Designing an antibody Fv against a Thermoleptolyngbya oregonensis calcium-binding protein

The target, possibly one domain of the protein: MVGGPGDDVLRGGPGRDTFHLNAPGQGIDQINDFTPGVDRLRIAASDFENFQSAGPLQANRFAVGVAARTPLHRIIYNPLNGDLLYDANGSGDGVGAVQIAILPRNLSLSHSDILVM

The starting Fv: VH: DVQLQESGPSLVKPSQTLSLTCSVTGDSVTSKLWSWIRKFPGNRLEYMGFVVQSGKPVYNPSLKSRISITRDTSKNQYYLDLNSVTTEDTATYYCANNEGDYWGQGTLVTVSA VL: DIVLTQSPATLSVTPGNSVSLSCRASQSVDFELHWYQQKSHESPRLLIKYASTRASGIPSRFSGSGSGTDFTLSINSVETEDFGMYFCQQDKDLPKTFGGGTKLEIK

Here is the predicted structure of the unmutated complex.
């Protein structure tokens, strides 16, 4: 699933769906249904700074909560409001996180649900 | 360390339900995605299905309507039920986590009259 | 279903020599291709995940390469404990599928 630039509302339907996320600053897509362990989020490494090579998002790059807690965190999921954030330097020098999507609240989202291309 | 152990009958008659248990130790049955895989005579492997952390199952469509994968968090176990078996269901059955890091030792189930 | 075709079906090798095993997918699986080893009377053992990442505890003589539809498992300097079956497995689309396997045997 690709929403394109701007803020889009996406729905995957039954089966395994893959949602391609926008680069930071290119709009915030709303994904209305997502099944952890089945559906996938996909991001392009070239769209993000200080990121990893292609593969599943590394566990030390992913945080569940309101903000990054280590300098390695890059993707943050807030289960209370569904925000998915990108933080270029993690808990570093106060550079703010950028919202890149909104997901359903209260997902058991895992780093392995996110694929880096 | 995580360990998986299959248990259940080694012989099942055609048309009956094959029921297997996977006992998980060293981790919670709710902390990972848990799978059933089988190996037929002739070394063909088939991914039967898995259960996600919420407890929702995902099945191979080839087994649709015959398969059920459930879990019991109080016993730290998950289960395979395969209905209406035929001799073509004779295989070694494995439980494993969905990423494939941990496998049970496997249990041979023979379907025979 | 995505079909994985492994070749050769059987590969005979003298210990100490190196080998390459092929896995081809009927459609792109991107990097979501994993390799397993299964010796007689044992459970499958994960070797390589996501085309090229060695699983924990796997010796460095095992390596994987490829993307899309063509994948290779390489075993540098085969050891006697390496003989057995090798399977590729894709996780791009459901259902997950396995290849038919390559038997690695002593020459």
């Amino acid at each position: 699933m690709v929403g394109g630039p701007g803020d889009d509302v996406l729905r995957g339907g039954p089966g395994r769906d893959t949602f391609h996320l926008n680069a930071p600053g290119q709009g915030i897509d709303q994904i209305n249904d997502f099944t952890p362990g089945v559906d996938r989020l996909r991001i392009a490494a070239s769209d993000f700074e200080n990121f990893q090579s292609a593969g599943p998002l590394q566990a030390n790059r992913f945080a569940v909560g309101v903000a990054a807690r280590t300098p390695l965190h890059r993707i943050i999921y807030n289960p209370l409001n569904g925000d998915l954030l990108y933080d270029a330097n993690g808990s570093g020098d106060g550079v703010g996180a950028v919202q890149i999507a909104i997901l359903p609240r209260n997902l058991s989202l895992s780093h392995s649900d996110i694929l880096v291309m | 360390d995580v360990q998986l152990q299959e248990s259940g009958p080694s012989l099942v008659k055609p048309s009956q339900t094959l029921s297997l248990t996977c006992s998980v130790t060293g981790d919670s049955v709710t902390s990972k995605l848990w799978s059933w895989i089988r190996k037929f005579p002739g070394n063909r492997l088939e991914y039967m299905g898995f259960v996600v952390q919420s407890g929702k199952p995902v099945y191979n469509p080839s087994l649709k309507s015959r398969i059920s994968i459930t879990r019991d968090t109080s016993k730290n176990q998950y289960y395979l039920d395969l209905n209406s078996v035929t001799t073509e269901d004779t295989a070694t059955y494995y439980c494993a986590n969905n990423e494939g890091d941990y496998w049970g030792q496997g249990t041979l189930v023979t379907v025979s009259a | 279903d995505i079909v994985l075709t492994q070749s050769p079906a059987t590969l005979s090798v003298t210990p100490g020599n190196s080998v390459s095993l092929s896995c081809r997918a009927s459609q792109s699986v991107d990097f979501e291709l994993h390799w397993y080893q299964q010796k007689s009377h044992e459970s499958p053992r994960l070797l390589i995940k996501y085309a090229s990442t060695r699983a924990s505890g796997i010796p460095s003589r095992f390596s994987g390469s490829g993307s899309g539809t063509d994948f290779t498992l390489s075993i540098n300097s085969v050891e006697t404990e390496d003989f057995g079956m090798y399977f590729c497995q894709q996780d791009k689309d459901l259902p997950k599928t396995f290849g038919g396997g390559t038997k690695l045997e002593i020459k």

The site is mostly loops, with Arg40, Arg42 and Leu115 on strands and a helical turn from His111 to Asp113. Target residues have no prefix, while H: and L: mark the binder's heavy and light chains, each numbered sequentially. Initially, H:Leu33 and H:Val52 rest on Gly37, L:Glu32 forms a salt bridge with Arg40, and L:Asp91 pairs with Arg16 and Arg40.

All structures and binding changes here are computed, and none is confirmed by measurement. Each trial modifies the reference, the best design so far.

Do H:p.Gln53Ser and L:p.Leu94Ile affect how the Fv binds?

Prediction: They seem to, as binding weakens. H:Ser53 loses the glutamine's faint contact with Ser108. In CDR-L3, L:Ile94 still lies against Arg16, but the L:Asp91 backbone loses its hydrogen bond to Arg40. Either replacement could be responsible.

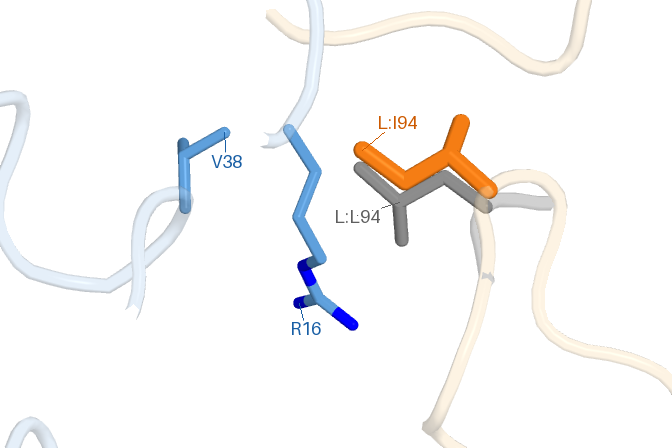
L:p.Leu94Ile near Arg16 and Val38, with the old side chain gray, the new one orange and target residues blue. Dashes in these pictures mark polar contacts in a single prediction; the discussion ignores those that don't recur across predictions.

Do L:p.Glu32Tyr and L:p.Asp91Asn confer improved recognition?

Prediction: No, recognition worsens sharply, and no reliable pose emerges. Both acids form salt bridges in the reference, so neutralizing them together probably leaves Arg16 and Arg40 without charge partners.

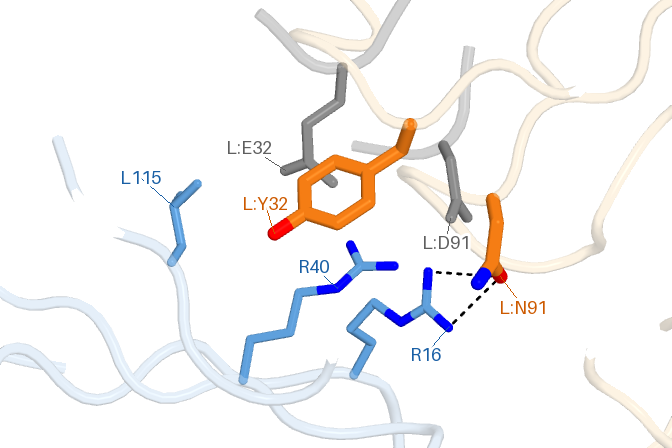
L:p.Asp91Asn and L:p.Glu32Tyr with Arg16, Arg40 and Leu115.

Is binding enhanced by L:p.Leu94Arg?

Prediction: No, it is greatly diminished, and the Fv cannot be placed with confidence. The leucine rests against Arg16, where another arginine would plausibly be repelled.

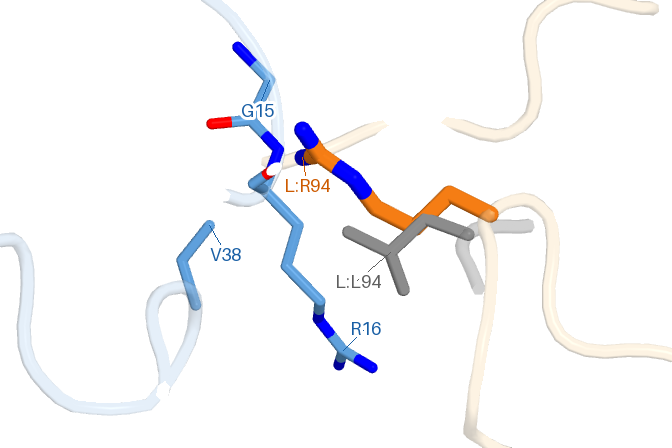
L:p.Leu94Arg with Gly15, Arg16 and Val38.

Do H:p.Leu33Gln and H:p.Lys56Gln affect binding?

Prediction: They don't appear to, although the pose shifts. In CDR-H1, H:Gln33 covers Gly37 as the leucine does, and H:Gln56 gives up only a marginal contact with Thr35.

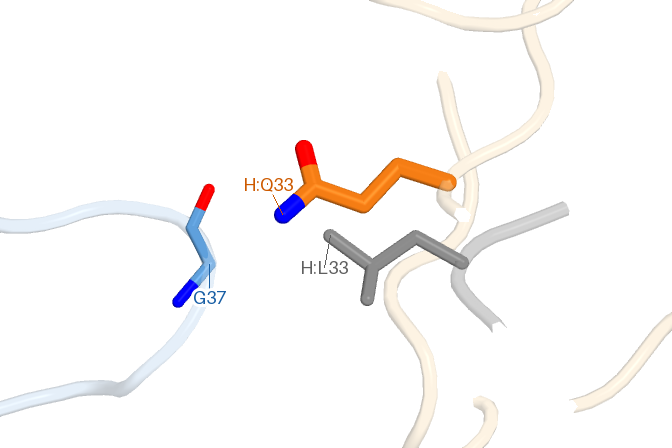
H:p.Leu33Gln beside Gly37.

Do H:p.Glu99Lys and L:p.Phe31Tyr improve recognition?

Prediction: No, recognition is about the same. In CDR-H3, H:Lys99 grazes His111 as well as Ser112. In CDR-L1, L:Tyr31 keeps the contacts with Ala54 and Gly55, reaches Val116 and Met117, and hydrogen-bonds to the backbone of Gly55 and Val116. These additions bring the pair no net gain.

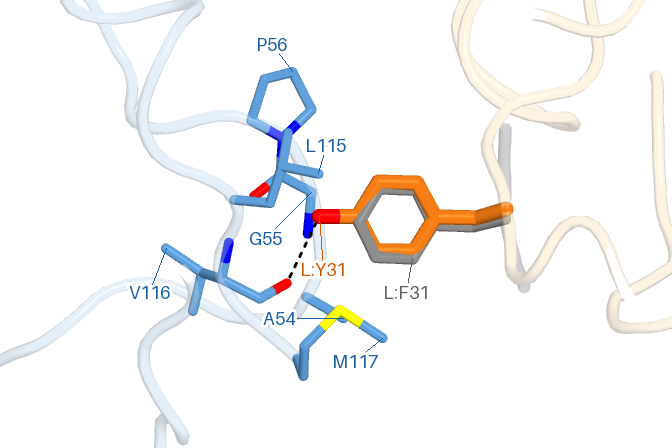
L:p.Phe31Tyr with Ala54, Gly55, Val116 and Met117.

Is binding enhanced by H:p.Val52Ala with L:p.Lys92Leu?

Prediction: No, it falls steeply, leaving no dependable pose. Alanine may be too small to cover Gly37 as valine does. The lysine only brushes Arg16, but its replacement could also contribute.

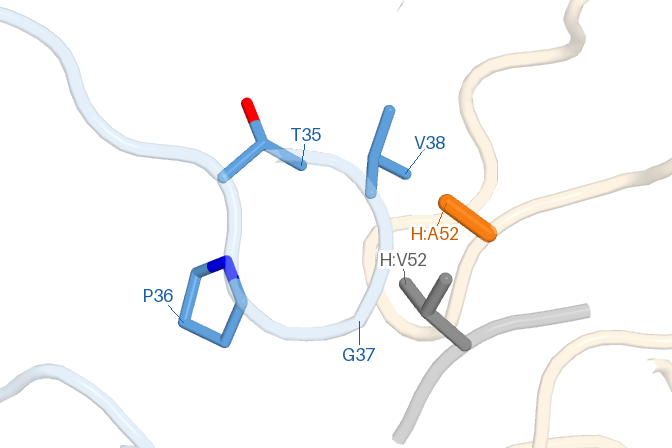
H:p.Val52Ala with Thr35, Pro36, Gly37 and Val38.

Does H:p.Phe50Lys affect binding?

Prediction: It seems to, as binding weakens greatly and the pose becomes uncertain. This CDR-H2 phenylalanine hardly meets Gly37, so lost target contact explains little. The new charge may be poorly accommodated in these surroundings.

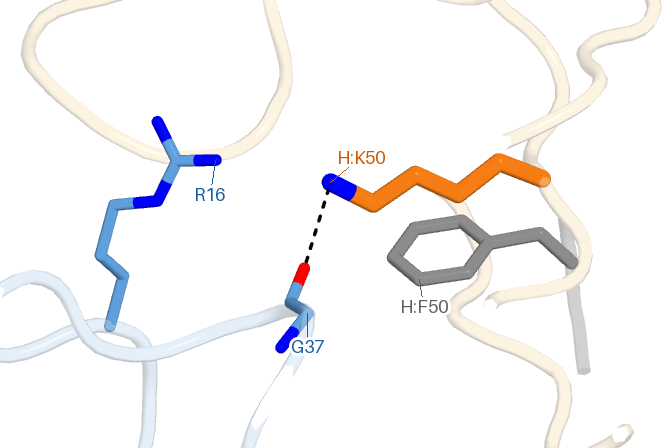
H:p.Phe50Lys with Arg16 and Gly37.

Do H:p.Leu33Gln and H:p.Phe50Lys together improve recognition?

Prediction: Yes, recognition improves, and this pair becomes part of the reference. The pose shifts, with H:Gln33 lying against Ser112 rather than Gly37. H:Lys50 contacts Gly37 and hydrogen-bonds to its backbone, despite the like charge of nearby Arg16, and H:Gln53 gains hydrogen bonds to Ser110 and Ser112. Meanwhile L:Asp91 loses its Arg40 salt bridge and L:Phe31 leaves Gly55. Since neither replacement helps in its earlier trial, the benefit seems to depend on their combination.

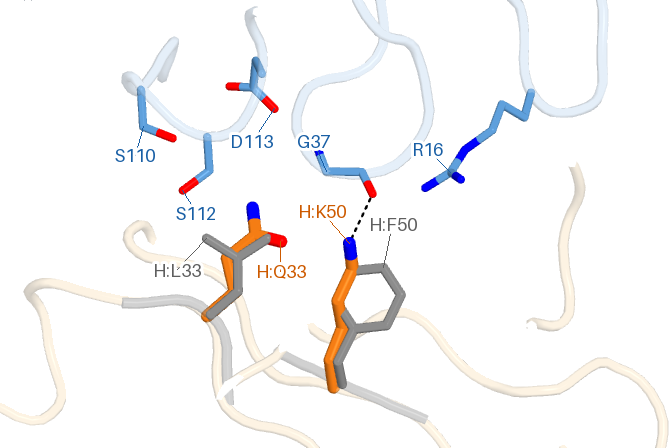
H:p.Leu33Gln and H:p.Phe50Lys in superimposed binders, with Arg16, Gly37, Ser110 and Ser112.

Is binding enhanced by H:p.Gln53Tyr with L:p.Lys92Asp?

Prediction: No, it is much diminished. H:Tyr53 lies against Ser110 and Ser112 without the glutamine's hydrogen bonds, though H:Gln33 now bonds to Ser112. L:Asp92 stays as peripheral to Arg16 and Arg40 as the lysine. The lost bonds are a plausible cause, but the charge reversal is not tested separately.

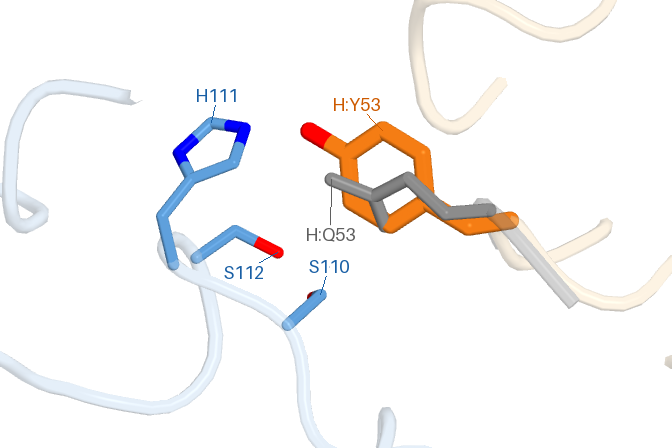
H:p.Gln53Tyr with Ser110, His111 and Ser112.

Does H:p.Val52His affect binding?

Prediction: It seems to, as binding improves, and the histidine joins the reference. In this pose the valine scarcely reaches Gly37, whereas histidine fits against Pro36, Gly37 and Asp113 and hydrogen-bonds to Asp113. Its larger, polar ring apparently fills the space while satisfying the acid.

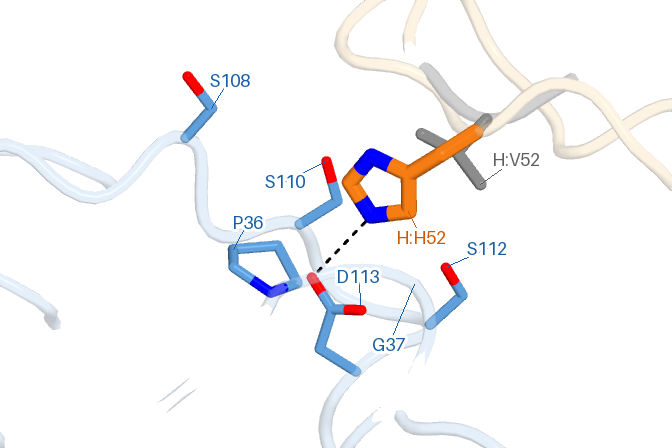
H:p.Val52His with Pro36, Gly37 and Asp113.

Do H:p.Lys50Phe and H:p.Gln53Arg improve recognition?

Prediction: No, recognition worsens markedly. The restored H:Phe50 touches Gly37 and removes the like charge near Arg16, but cannot hydrogen-bond to the backbone. H:Arg53 bonds to His111 instead of Ser112. Either lost bond may matter.

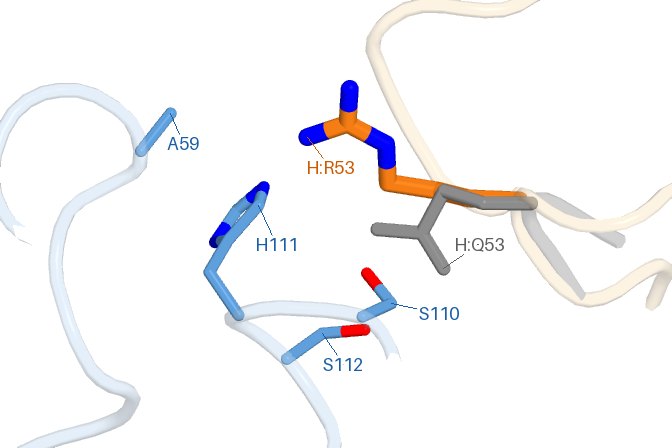
H:p.Gln53Arg with Ser110, His111 and Ser112.

Is binding enhanced by L:p.Tyr50Arg with L:p.Lys92His?

Prediction: No, it drops sharply, with no convincing pose. In CDR-L2, L:Tyr50 spreads across Ala54, Gly55, Pro56, Leu115 and Met117, a largely nonpolar patch that probably suits a charged side chain poorly. L:Lys92 has only glancing contacts to lose.

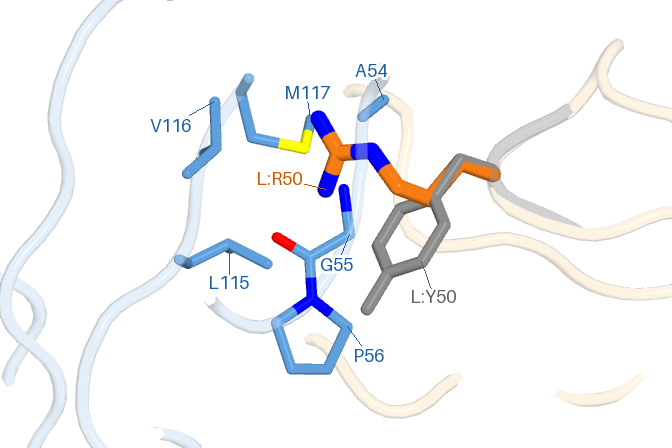
L:p.Tyr50Arg in superimposed binders, with Ala54, Gly55, Pro56, Leu115 and Met117.

Does H:p.Ser54Arg affect binding?

Prediction: It seems to, as binding weakens. The serine just skims Ser108, while arginine lies against it and hydrogen-bonds to the Leu109 backbone. H:Gln53 also gains a bond to His111. These contacts do not explain the decline.

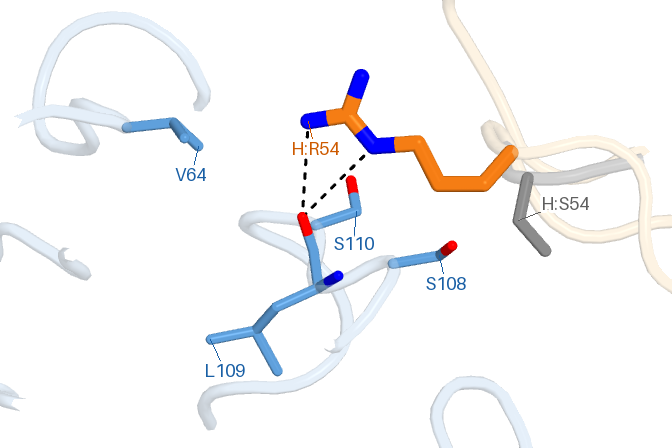
H:p.Ser54Arg with Ser108, Leu109 and Ser110.

Does L:p.Lys92His alone improve recognition?

Prediction: No, recognition is essentially unaffected. Histidine, like lysine, only brushes Arg16 and Arg40. This points to L:p.Tyr50Arg as the damaging member of the earlier pair.

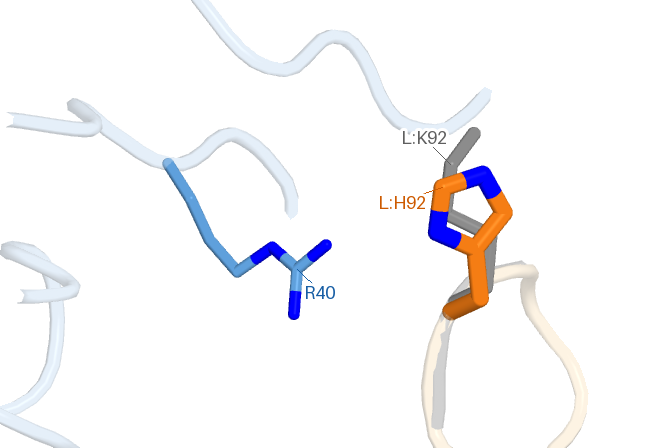
L:p.Lys92His beside Arg40.

Is binding enhanced by L:p.Tyr50Leu with L:p.Asp91Pro?

Prediction: No, it is greatly diminished. L:Leu50 retains only Ala54 from the tyrosine's patch. L:Pro91 keeps the backbone hydrogen bonds to Arg16 and Arg40 but loses the Arg16 salt bridge. H:Val58 also leaves Gly37, and L:Leu94 leaves Arg16. New contacts from H:Ser31 to His111 and H:Glu99 to Pro56 apparently fail to compensate.

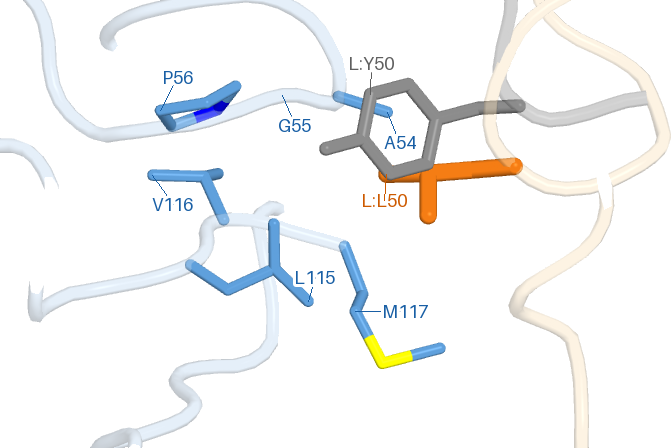
L:p.Tyr50Leu with Ala54, Gly55, Pro56, Leu115 and Met117.

Do L:p.Phe31Ile and L:p.Asp91Glu affect binding?

Prediction: They seem to, as binding improves, and both enter the reference. L:Ile31 keeps the Met117 contact, while L:Glu32 gains contact with Met117 and H:Glu99 with Pro56. L:Glu91 retains its backbone bond to Arg16, but loses the Arg16 salt bridge and the backbone bond to Arg40. L:Asp30 also loses a salt bridge with Arg42. Better packing may outweigh these losses, but the contacts give no clear explanation, and neither replacement can be credited alone.

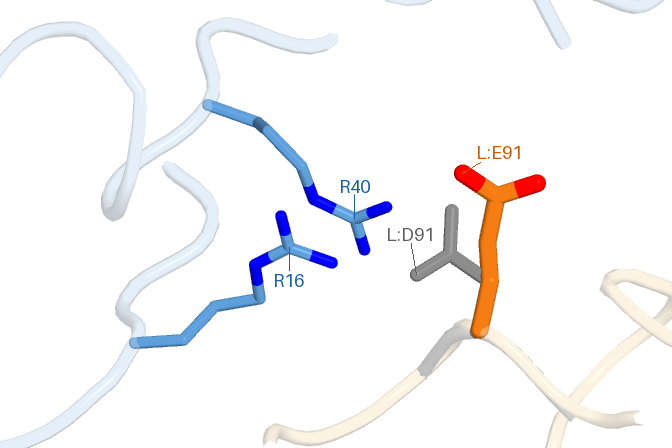
L:p.Asp91Glu with Arg16 and Arg40.

The best design carries H:p.Leu33Gln, H:p.Phe50Lys, H:p.Val52His, L:p.Phe31Ile and L:p.Asp91Glu. It is predicted to bind far better than the starting Fv, with a confidently modelled interface.

Its sequence: VH: DVQLQESGPSLVKPSQTLSLTCSVTGDSVTSKQWSWIRKFPGNRLEYMGKVHQSGKPVYNPSLKSRISITRDTSKNQYYLDLNSVTTEDTATYYCANNEGDYWGQGTLVTVSA VL: DIVLTQSPATLSVTPGNSVSLSCRASQSVDIELHWYQQKSHESPRLLIKYASTRASGIPSRFSGSGSGTDFTLSINSVETEDFGMYFCQQEKDLPKTFGGGTKLEIK

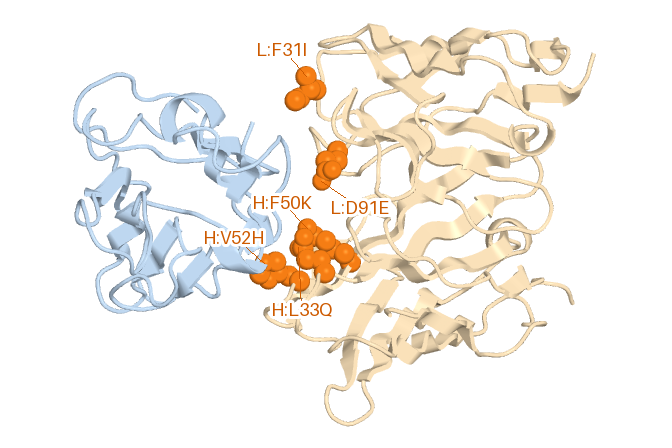
The final complex, with the target pale blue, the binder pale orange and side chains that differ from the start as orange spheres.

What does this target want from a binder?

On the heavy chain, the predictions favor polar side chains that reach specific hydrogen-bond partners: H:Lys50 for the Gly37 backbone, H:His52 for Asp113, and H:Gln33 and H:Gln53 for Ser112. H:Lys50 is favored only in the company of H:Gln33. H:Val58 adds nonpolar contact with Gly37 and Val38.

On the light chain, they favor the broad ring of L:Tyr50 over Ala54, Gly55, Pro56 and Leu115, with L:Ile31 against Met117 and L:Leu94 against Arg16 and Val38. Acids are favored near the arginines, with L:Glu32 pairing with Arg40, although L:Glu91 holds Arg16 through its backbone.

The predictions argue against arginine at L:94, L:50 or H:54, and against neutralizing L:32 and L:91 together. Replacing H:Gln53 and shrinking H:52 or L:50 also look unfavorable, though that evidence comes from paired replacements. Extra contacts alone do not ensure better predicted binding.